# A nanobody against endoribonuclease YbeY

A loop phenylalanine, surrounded by binder side chains, was the landmark of this site on the bacterial endoribonuclease YbeY. None of the nanobodies described here was made or assayed; all structures and binding effects are predictions.

Target sequence: MPLLINDSNIKIKSINKTLLKKTLIKTMEYLNIENRHIDITFINDSQMKMLNRKYAKKNISTDVLSFSVEGYDKELLGNIFISLNYAKKNTFNNSNSLVKEVKILCIHGILHLLGYDHSNKKSEKVMFDLQEKLYEKFR

Starting nanobody: QVQLVESGGGLVQAGDSLRLSCAASGRTSIIRYMGWFRQAPGKERERVASIRWRLGDADYADSVKGRFTISRDNAKRTLYLQMNTLKPEDTAVYYCAARVFGGVTYWGQGTQVTVSS

The predicted pose of the binder on its target:
Amino acid sequence: MPLLINDSNIKIKSINKTLLKKTLIKTMEYLNIENRHIDITFINDSQMKMLNRKYAKKNISTDVLSFSVEGYDKELLGNIFISLNYAKKNTFNNSNSLVKEVKILCIHGILHLLGYDHSNKKSEKVMFDLQEKLYEKFR
Amino acid sequence: QVQLVESGGGLVQAGDSLRLSCAASGRTSIIRYMGWFRQAPGKERERVASIRWRLGDADYADSVKGRFTISRDNAKRTLYLQMNTLKPEDTAVYYCAARVFGGVTYWGQGTQVTVSS
């Protein structure tokens, strides 16, 4: 399975999980990584805090964490953890925007697994332009 | 690493208009959403309007729909709130907010808007 969406810990009731998975697989196809494996897990604030403690903080944000597997396995790209509460806060608690925000965070996490970053103006422009292009293309 | 400075508040009469500005400085390229919030004495801070910074989608609280317009000028890194047909219940301190990648929210110092009857 190229993509697993795990909401067993935090249910994403307002989001069509099947449609989200389909959209993200198309995104992976566009990025030429459809043969790679990615796990996406929705977590709460307590779980995010625990992950921040346990795993190095170099690539950690409070709304999405992306962990590349130290990769001996050419198929495994990594793990993405998304805080649903931080996604809601990002939209200033506008529930009509939550689906859009979750999709953007997923794409953001995928691009980080591919080595994109936003450490300077040039890398920011490259990453954010691609992120918005992918979002709009596969809405 | 984002700084926000509001301006344009003041004392006006009911029915008047005001335009609030919020100048953003620092690392503004990481801003995802911006918004205006307000807090009247003895009340909780409430969202007035918000905008997705790069794409411009706007959203409004019901109490201001049709009267207030949020907008932005990305080149000047400035957020605006045009407030028309002001009412005494719009009296509050108005705050600019920026939500960035990483889940941090930056706030301005606030600007007072007072609407007399």

Numbering runs sequentially along each chain rather than by an antibody scheme. Every mutation was made in the binder, on the best design so far, called the incumbent.

At the start, binder Tyr33, Phe37, Ser50, Ala97 and Arg99 enclosed that landmark, target Phe92. CDR1 also reached target Glu101 and Glu124, while CDR2 faced Lys100, Asp129 and Glu132 on the target's helices.

## CDR2 beside target Lys100

R52Q was predicted to stabilize the complex and became the incumbent. Binder Arg52 had held a positive charge near target Lys100, whereas the neutral glutamine only grazed target Ile104. The gain probably came from relieving repulsion.

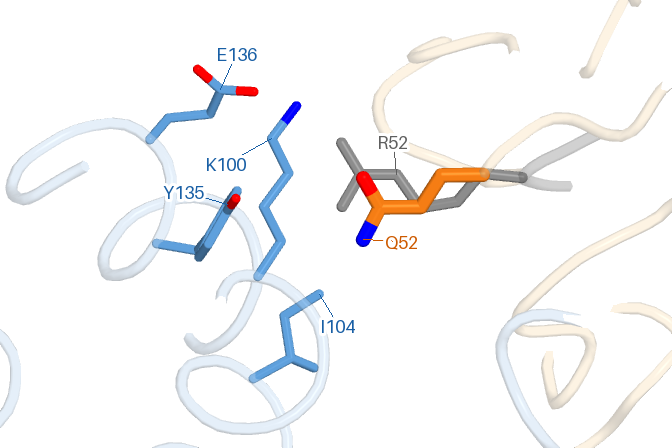
R52Q near target Lys100 and Ile104, with the old side chain gray, the new one orange and target residues blue. Only one of the repeated predictions is pictured each time, with dashes for its possible hydrogen bonds; the text goes by what most predictions agree on, which may be fewer bonds.

## CDR3 and neighboring CDR1

R99T+F101A was expected to be a stronger binder and was carried forward. Like the arginine, binder Thr99 lay against target Asn90 and Phe92, but it gave up Lys89 and hydrogen-bonded to the Asn90 backbone. Binder Gly103 also gained a backbone hydrogen bond to Asn90. Binder Ala101 lost the phenylalanine's packing against target His108 and Phe128, so the compact threonine seemed the likelier benefit, although neither mutation was tried alone.

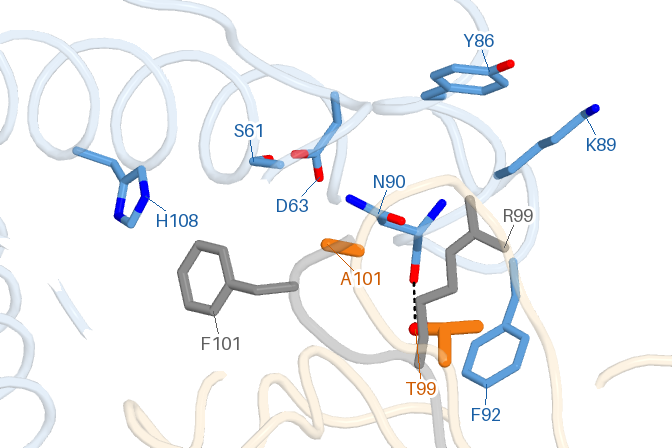
R99T+F101A with target Lys89, Asn90, Phe92 and His108.

S29M+A101F left predicted stability about the same and was not kept. Binder Met29 traded serine's hydrogen bond to target Glu124 for packing against Glu124 and Phe128, and the restored ring met target Leu105, His108 and Phe128. Losses may have offset this: binder Arg32 no longer paired with target Asp63, nor binder Gly103 with target Asn90.

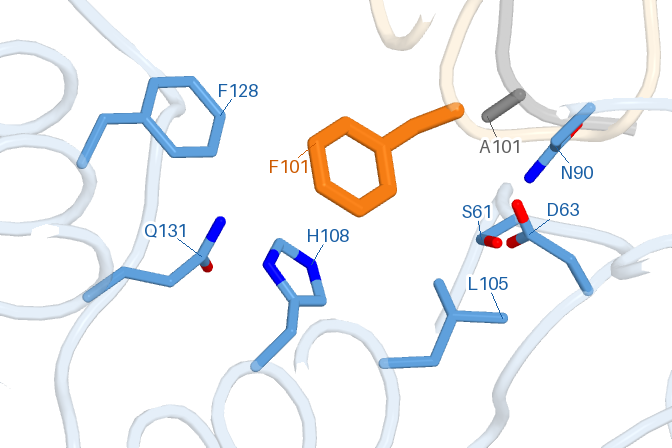
A101F with target Leu105, His108 and Phe128.

With M34L+G102L, binding was expected to be no stronger or weaker, and the incumbent stayed. Either residue at binder position 34 only brushed target Phe92. Binder Leu102 rested against target Thr62 and Tyr86, its backbone hydrogen bond moving from Thr62 to Asp63. Binder Arg54 switched its salt bridge from target Glu132 to Glu124.

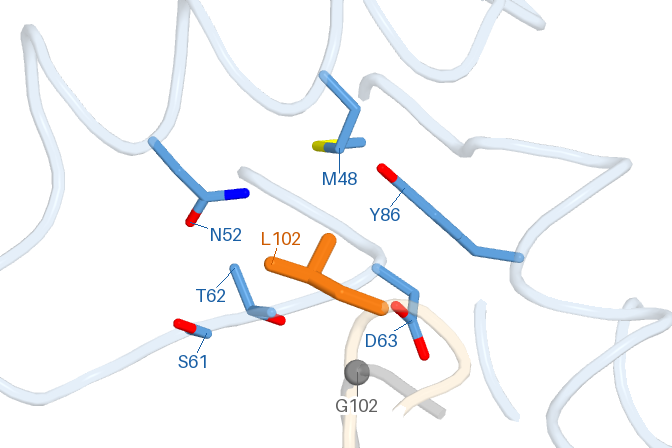
G102L with target Thr62, Asp63 and Tyr86.

A101Q+G102A made little predicted difference and was set aside. Binder Gln101 was as loosely engaged as the alanine had been. Binder Ala102 met target Tyr86 and bonded through its backbone to Asp63, much as leucine had, suggesting that this position tolerated a side chain without profiting from it.

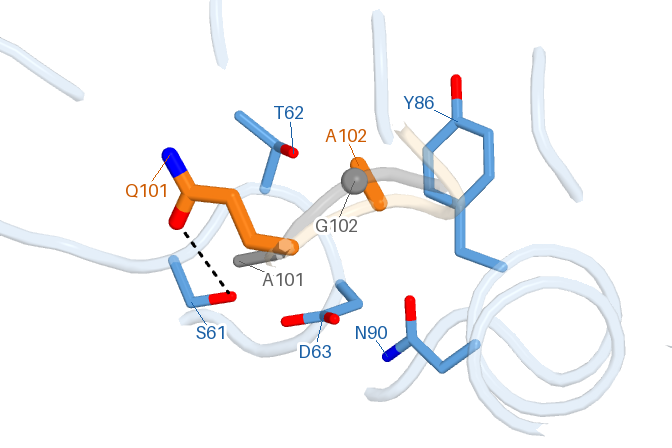
A101Q+G102A with target Thr62, Asp63, Tyr86 and Asn90.

## CDR2 along the helices

Q52N+L55D was predicted to destabilize the complex and was dropped. Binder Asn52 left target Ile104 for a hydrogen bond to Ser97. Binder Leu55 had covered target Ile104, Glu132, Tyr135 and Glu136, whereas aspartate paired with Lys100. The pose shifted, and binder Arg54 lost its packing against target Phe128 and Glu132. The new polar contacts apparently did not repay the lost packing.

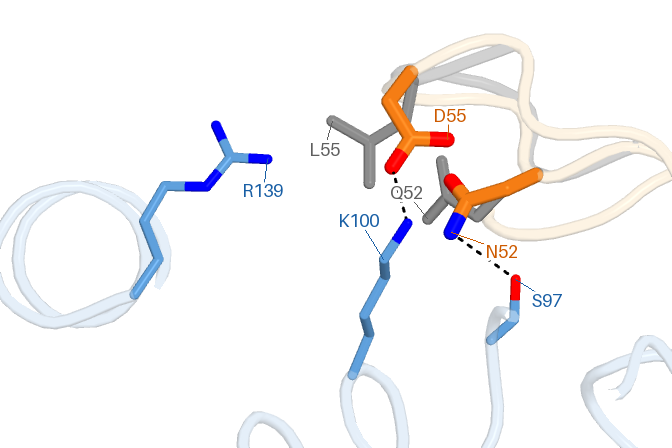
Q52N+L55D with target Ser97, Lys100 and Arg139, the old binder laid onto the new pose.

L55N+A101K was expected to bind about as well as the incumbent, which remained. Binder Asn55 kept only faint contact with leucine's partners, and binder Lys101 engaged no more than alanine had. Binder Asp57 exchanged its salt bridge with target Lys100 for a hydrogen bond to Tyr135.

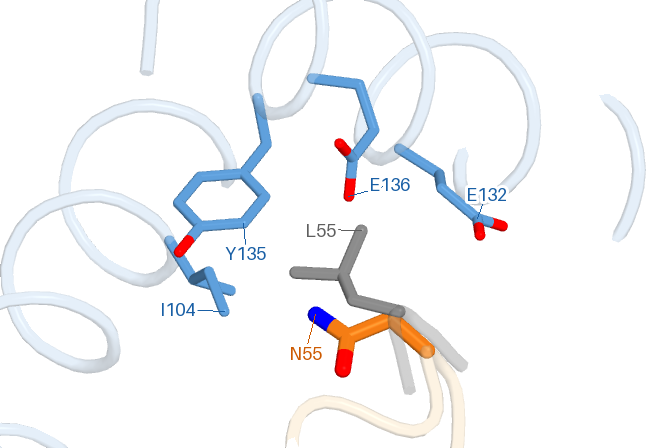
L55N with target Ile104, Glu132, Tyr135 and Glu136.

## Around the target's Phe92 loop

A weaker binder was predicted for D59S+G103T, so it was discarded. Binder Ser59 kept aspartate's hydrogen bond to target Asn94 but not to Asn96. Binder Thr103 leaned on target Tyr86, without glycine's backbone bond to Asn90. Either loss could have mattered, even though binder Gly102 picked up a bond to Asn90.

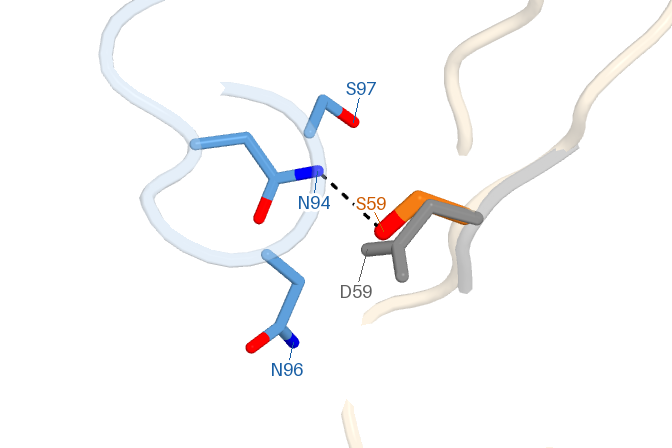
D59S with target Asn94, Asn96 and Ser97.

S50E+T99W was predicted to destabilize the complex severely and was rejected. Binder Ser50 and Thr99 had both lined the space around target Phe92. The mutant could not be placed reliably, so its contacts were unknown, but a charge and a bulky ring plausibly suited that snug space poorly.

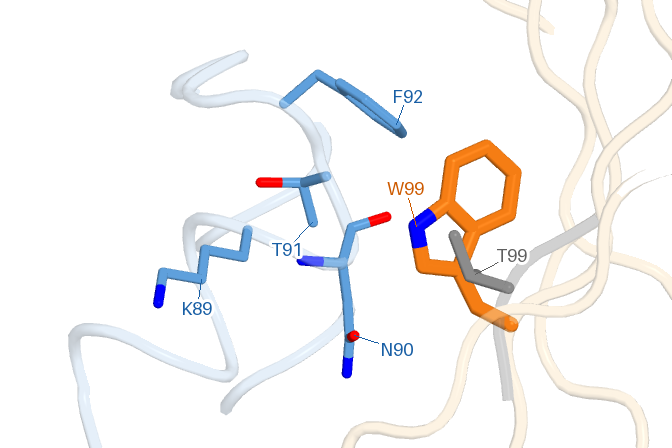
T99W with target Asn90, Thr91 and Phe92.

## Target Glu124 to Glu136

S29R+L55N had no appreciable effect on predicted stability and was not adopted. Binder Arg29 turned the hydrogen bond with target Glu124 into a salt bridge, while Asn55 again loosened the binder's packing. Binder Arg54 lost its salt bridge to target Glu132, and binder Asp57 moved from target Lys100 to Tyr135.

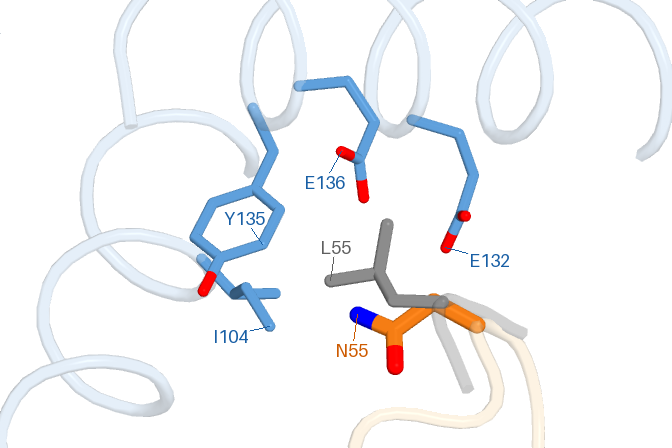
L55N beside target Ile104, Glu132, Tyr135 and Glu136.

S29M alone was expected to leave binding much as it was, and the incumbent held. Methionine found no lasting contact, while binder Arg54 gained a salt bridge to target Asp129. Serine's hydrogen bond to target Glu124 thus appeared dispensable.

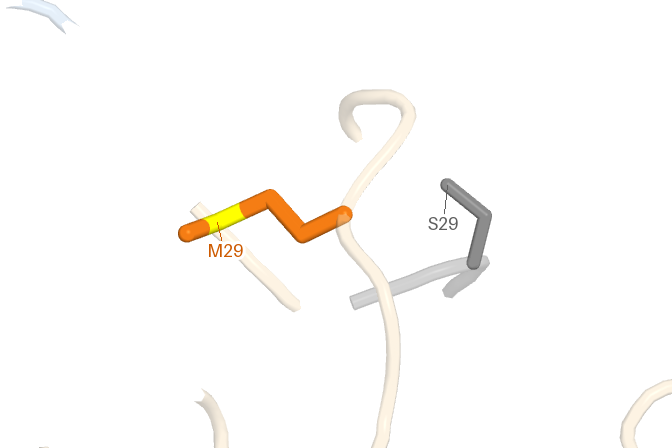
S29M, the old binder laid onto the new pose, with no target residue near enough to draw.

L55T was likewise predicted to be neutral and was not kept. Of leucine's partners, threonine retained only target Tyr135, to which binder Asp57 gained a hydrogen bond. A large hydrophobic residue did not seem essential here.

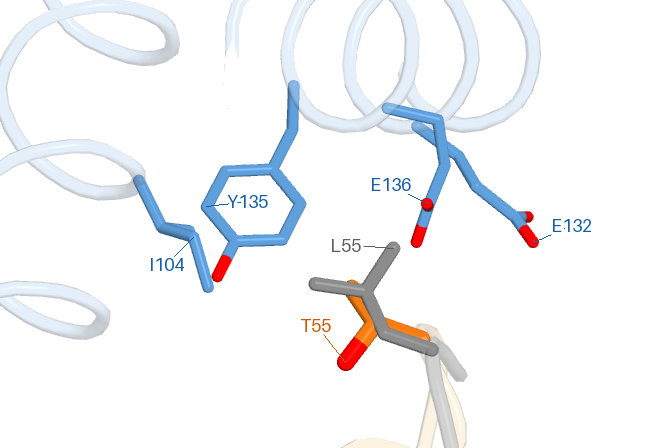
L55T with target Ile104, Glu132, Tyr135 and Glu136.

## CDR1 and CDR3 from target Phe92 to Phe128

G35M+A101R was expected to be a far weaker binder and was abandoned. Binder Gly35 had sat at the edge of target Phe92, and binder Ala101 had skimmed target Ser61 to Asp63. No dependable pose emerged to explain the result, though methionine may have crowded Phe92.

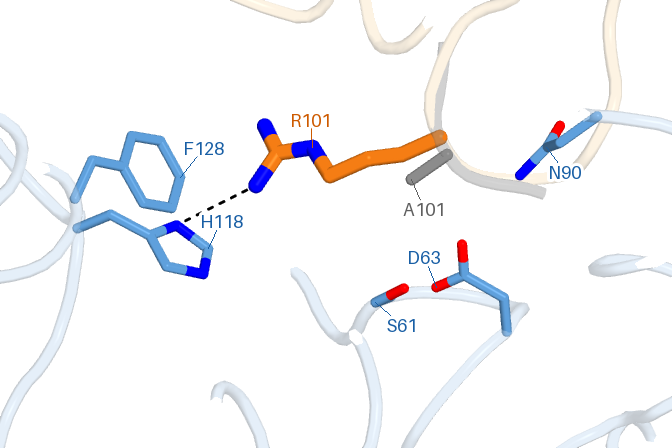
A101R with target Asp63, Asn90, His118 and Phe128.

S29M+I30F+L55I+A101F was predicted to stabilize the complex and became the incumbent. Binder Ile30 had only grazed target Glu124, but Phe30 lay against His118 and Phe128. Binder Met29 and Phe101 also converged on target Phe128, with Phe101 reaching Asp63, Leu105 and His108 too. Binder Ile55 kept leucine's partners except target Ile104, which binder Arg32 now covered. Since S29M+A101F had been neutral, I30F, L55I or both were evidently needed; Phe30 may have completed a hydrophobic cluster.

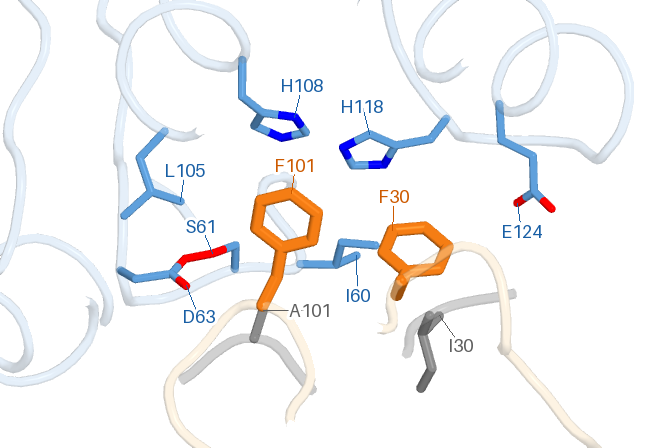
I30F+A101F with target Leu105, His108, His118 and Glu124.

## Across the binding loops

F30S+Q52I+I55T+D57R was predicted to destabilize the complex greatly and was dropped. Binder Ser30 kept target Phe128 but lost His118, binder Ile52 made only glancing contact, and binder Thr55 made none that lasted. Binder Asp57 had formed salt bridges with target Lys100 and Arg139, whereas arginine put a like charge beside Lys100. The charge reversal and the lost ring were plausible causes, though neither was isolated.

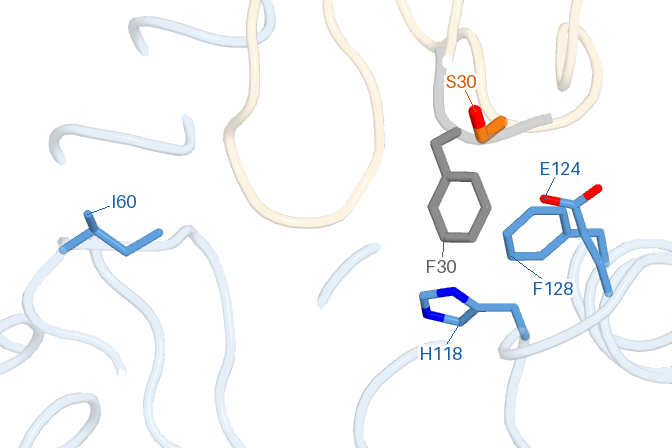
F30S with target His118, Glu124 and Phe128.

A much weaker binder was also expected from M29S+T99K, and the incumbent stayed. Binder Ser29 regained its hydrogen bond to target Glu124 but left Phe128. Binder Lys99 still lay against target Asn90 and Phe92, without threonine's bond to the Asn90 backbone. This fitted a preference for a short residue at 99, although losing methionine from the cluster could have contributed.

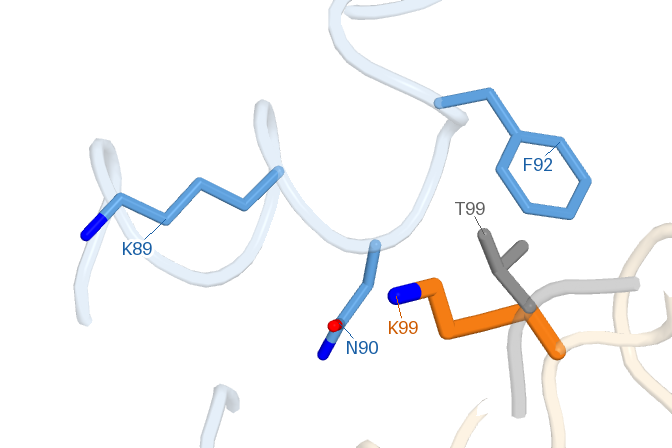
T99K with target Lys89, Asn90 and Phe92.

R54M+A98I sharply destabilized the modelled complex and was rejected. Binder Met54 packed broadly, from target Ile104 to Tyr135, but could not reproduce arginine's salt bridges with Asp129 and Glu132. Binder Ile98, like alanine, scarcely met target Phe92. The pose shifted and binder Met29 lost its packing, so the cost may have included rearrangement as well as lost charge pairing.

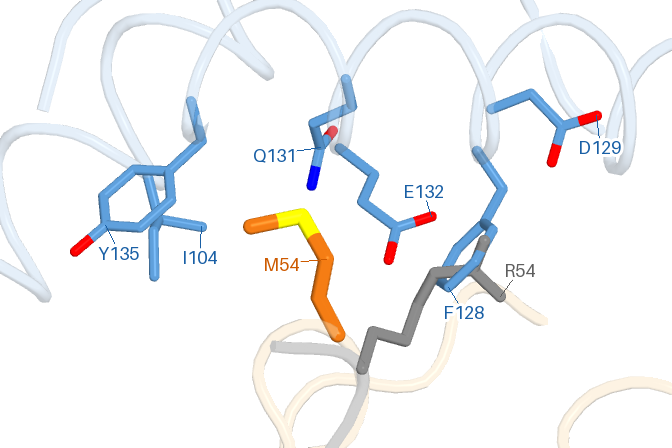
R54M with target Phe128, Asp129, Glu132 and Tyr135.

Y33T+I55R was expected to bind far more weakly and was not kept. Binder Tyr33 had spanned target Asn90, Thr91, Phe92, Ser97 and Glu101; threonine reached only Phe92 and the Asn90 backbone. Binder Arg55 left target Glu132 and Glu136 and brought positive charge near Lys100. Salt bridges from binder Arg54 to target Glu132 and binder Asp57 to target Arg139 also disappeared. Reduced packing and repulsion may both have contributed.

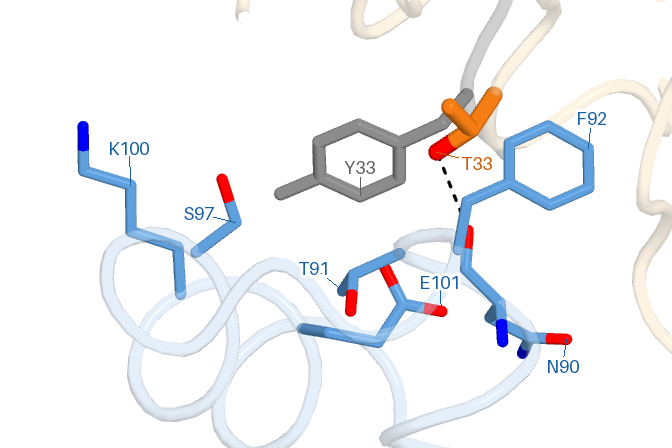
Y33T with target Asn90, Thr91, Phe92, Ser97 and Glu101.

## The whole interface

The best design carried S29M+I30F+R52Q+L55I+R99T, with binder Phe101 removed and later restored. It was expected to be a far stronger binder than the start, and its interface was modelled with confidence.

Final nanobody: QVQLVESGGGLVQAGDSLRLSCAASGRTMFIRYMGWFRQAPGKERERVASIQWRIGDADYADSVKGRFTISRDNAKRTLYLQMNTLKPEDTAVYYCAATVFGGVTYWGQGTQVTVSS

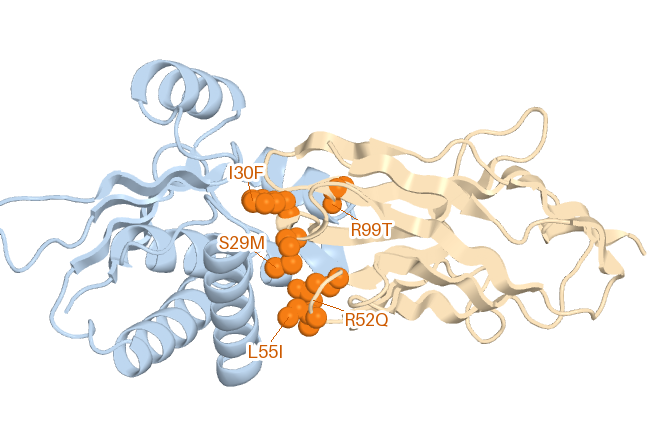
The final complex, target pale blue and binder pale orange, with side chains that differ from the start as orange spheres.

The predictions favored a close fit around target Phe92, built from aromatic binder Tyr33 and Phe37 and small Ser50, Ala97 and Thr99, the last hydrogen-bonding to the target's Asn90 backbone. Around target Phe128, they favored hydrophobic binder Met29, Phe30 and Phe101 as a group. The preferred charges complemented the target: binder Arg54 against Asp129 and Glu132, binder Asp57 against Lys100 and Arg139, and a neutral residue at binder position 52. Binder Asp59 and Gly103 supplied supporting hydrogen bonds, while positions 55 and 102 tolerated several uncharged residues.

The predictions disfavored positive charge near target Lys100, bulky or charged additions around target Phe92, and giving up the CDR2 salt bridges for packing. Most of these lessons came from combined mutations, so they apply more securely to patches than to single residues.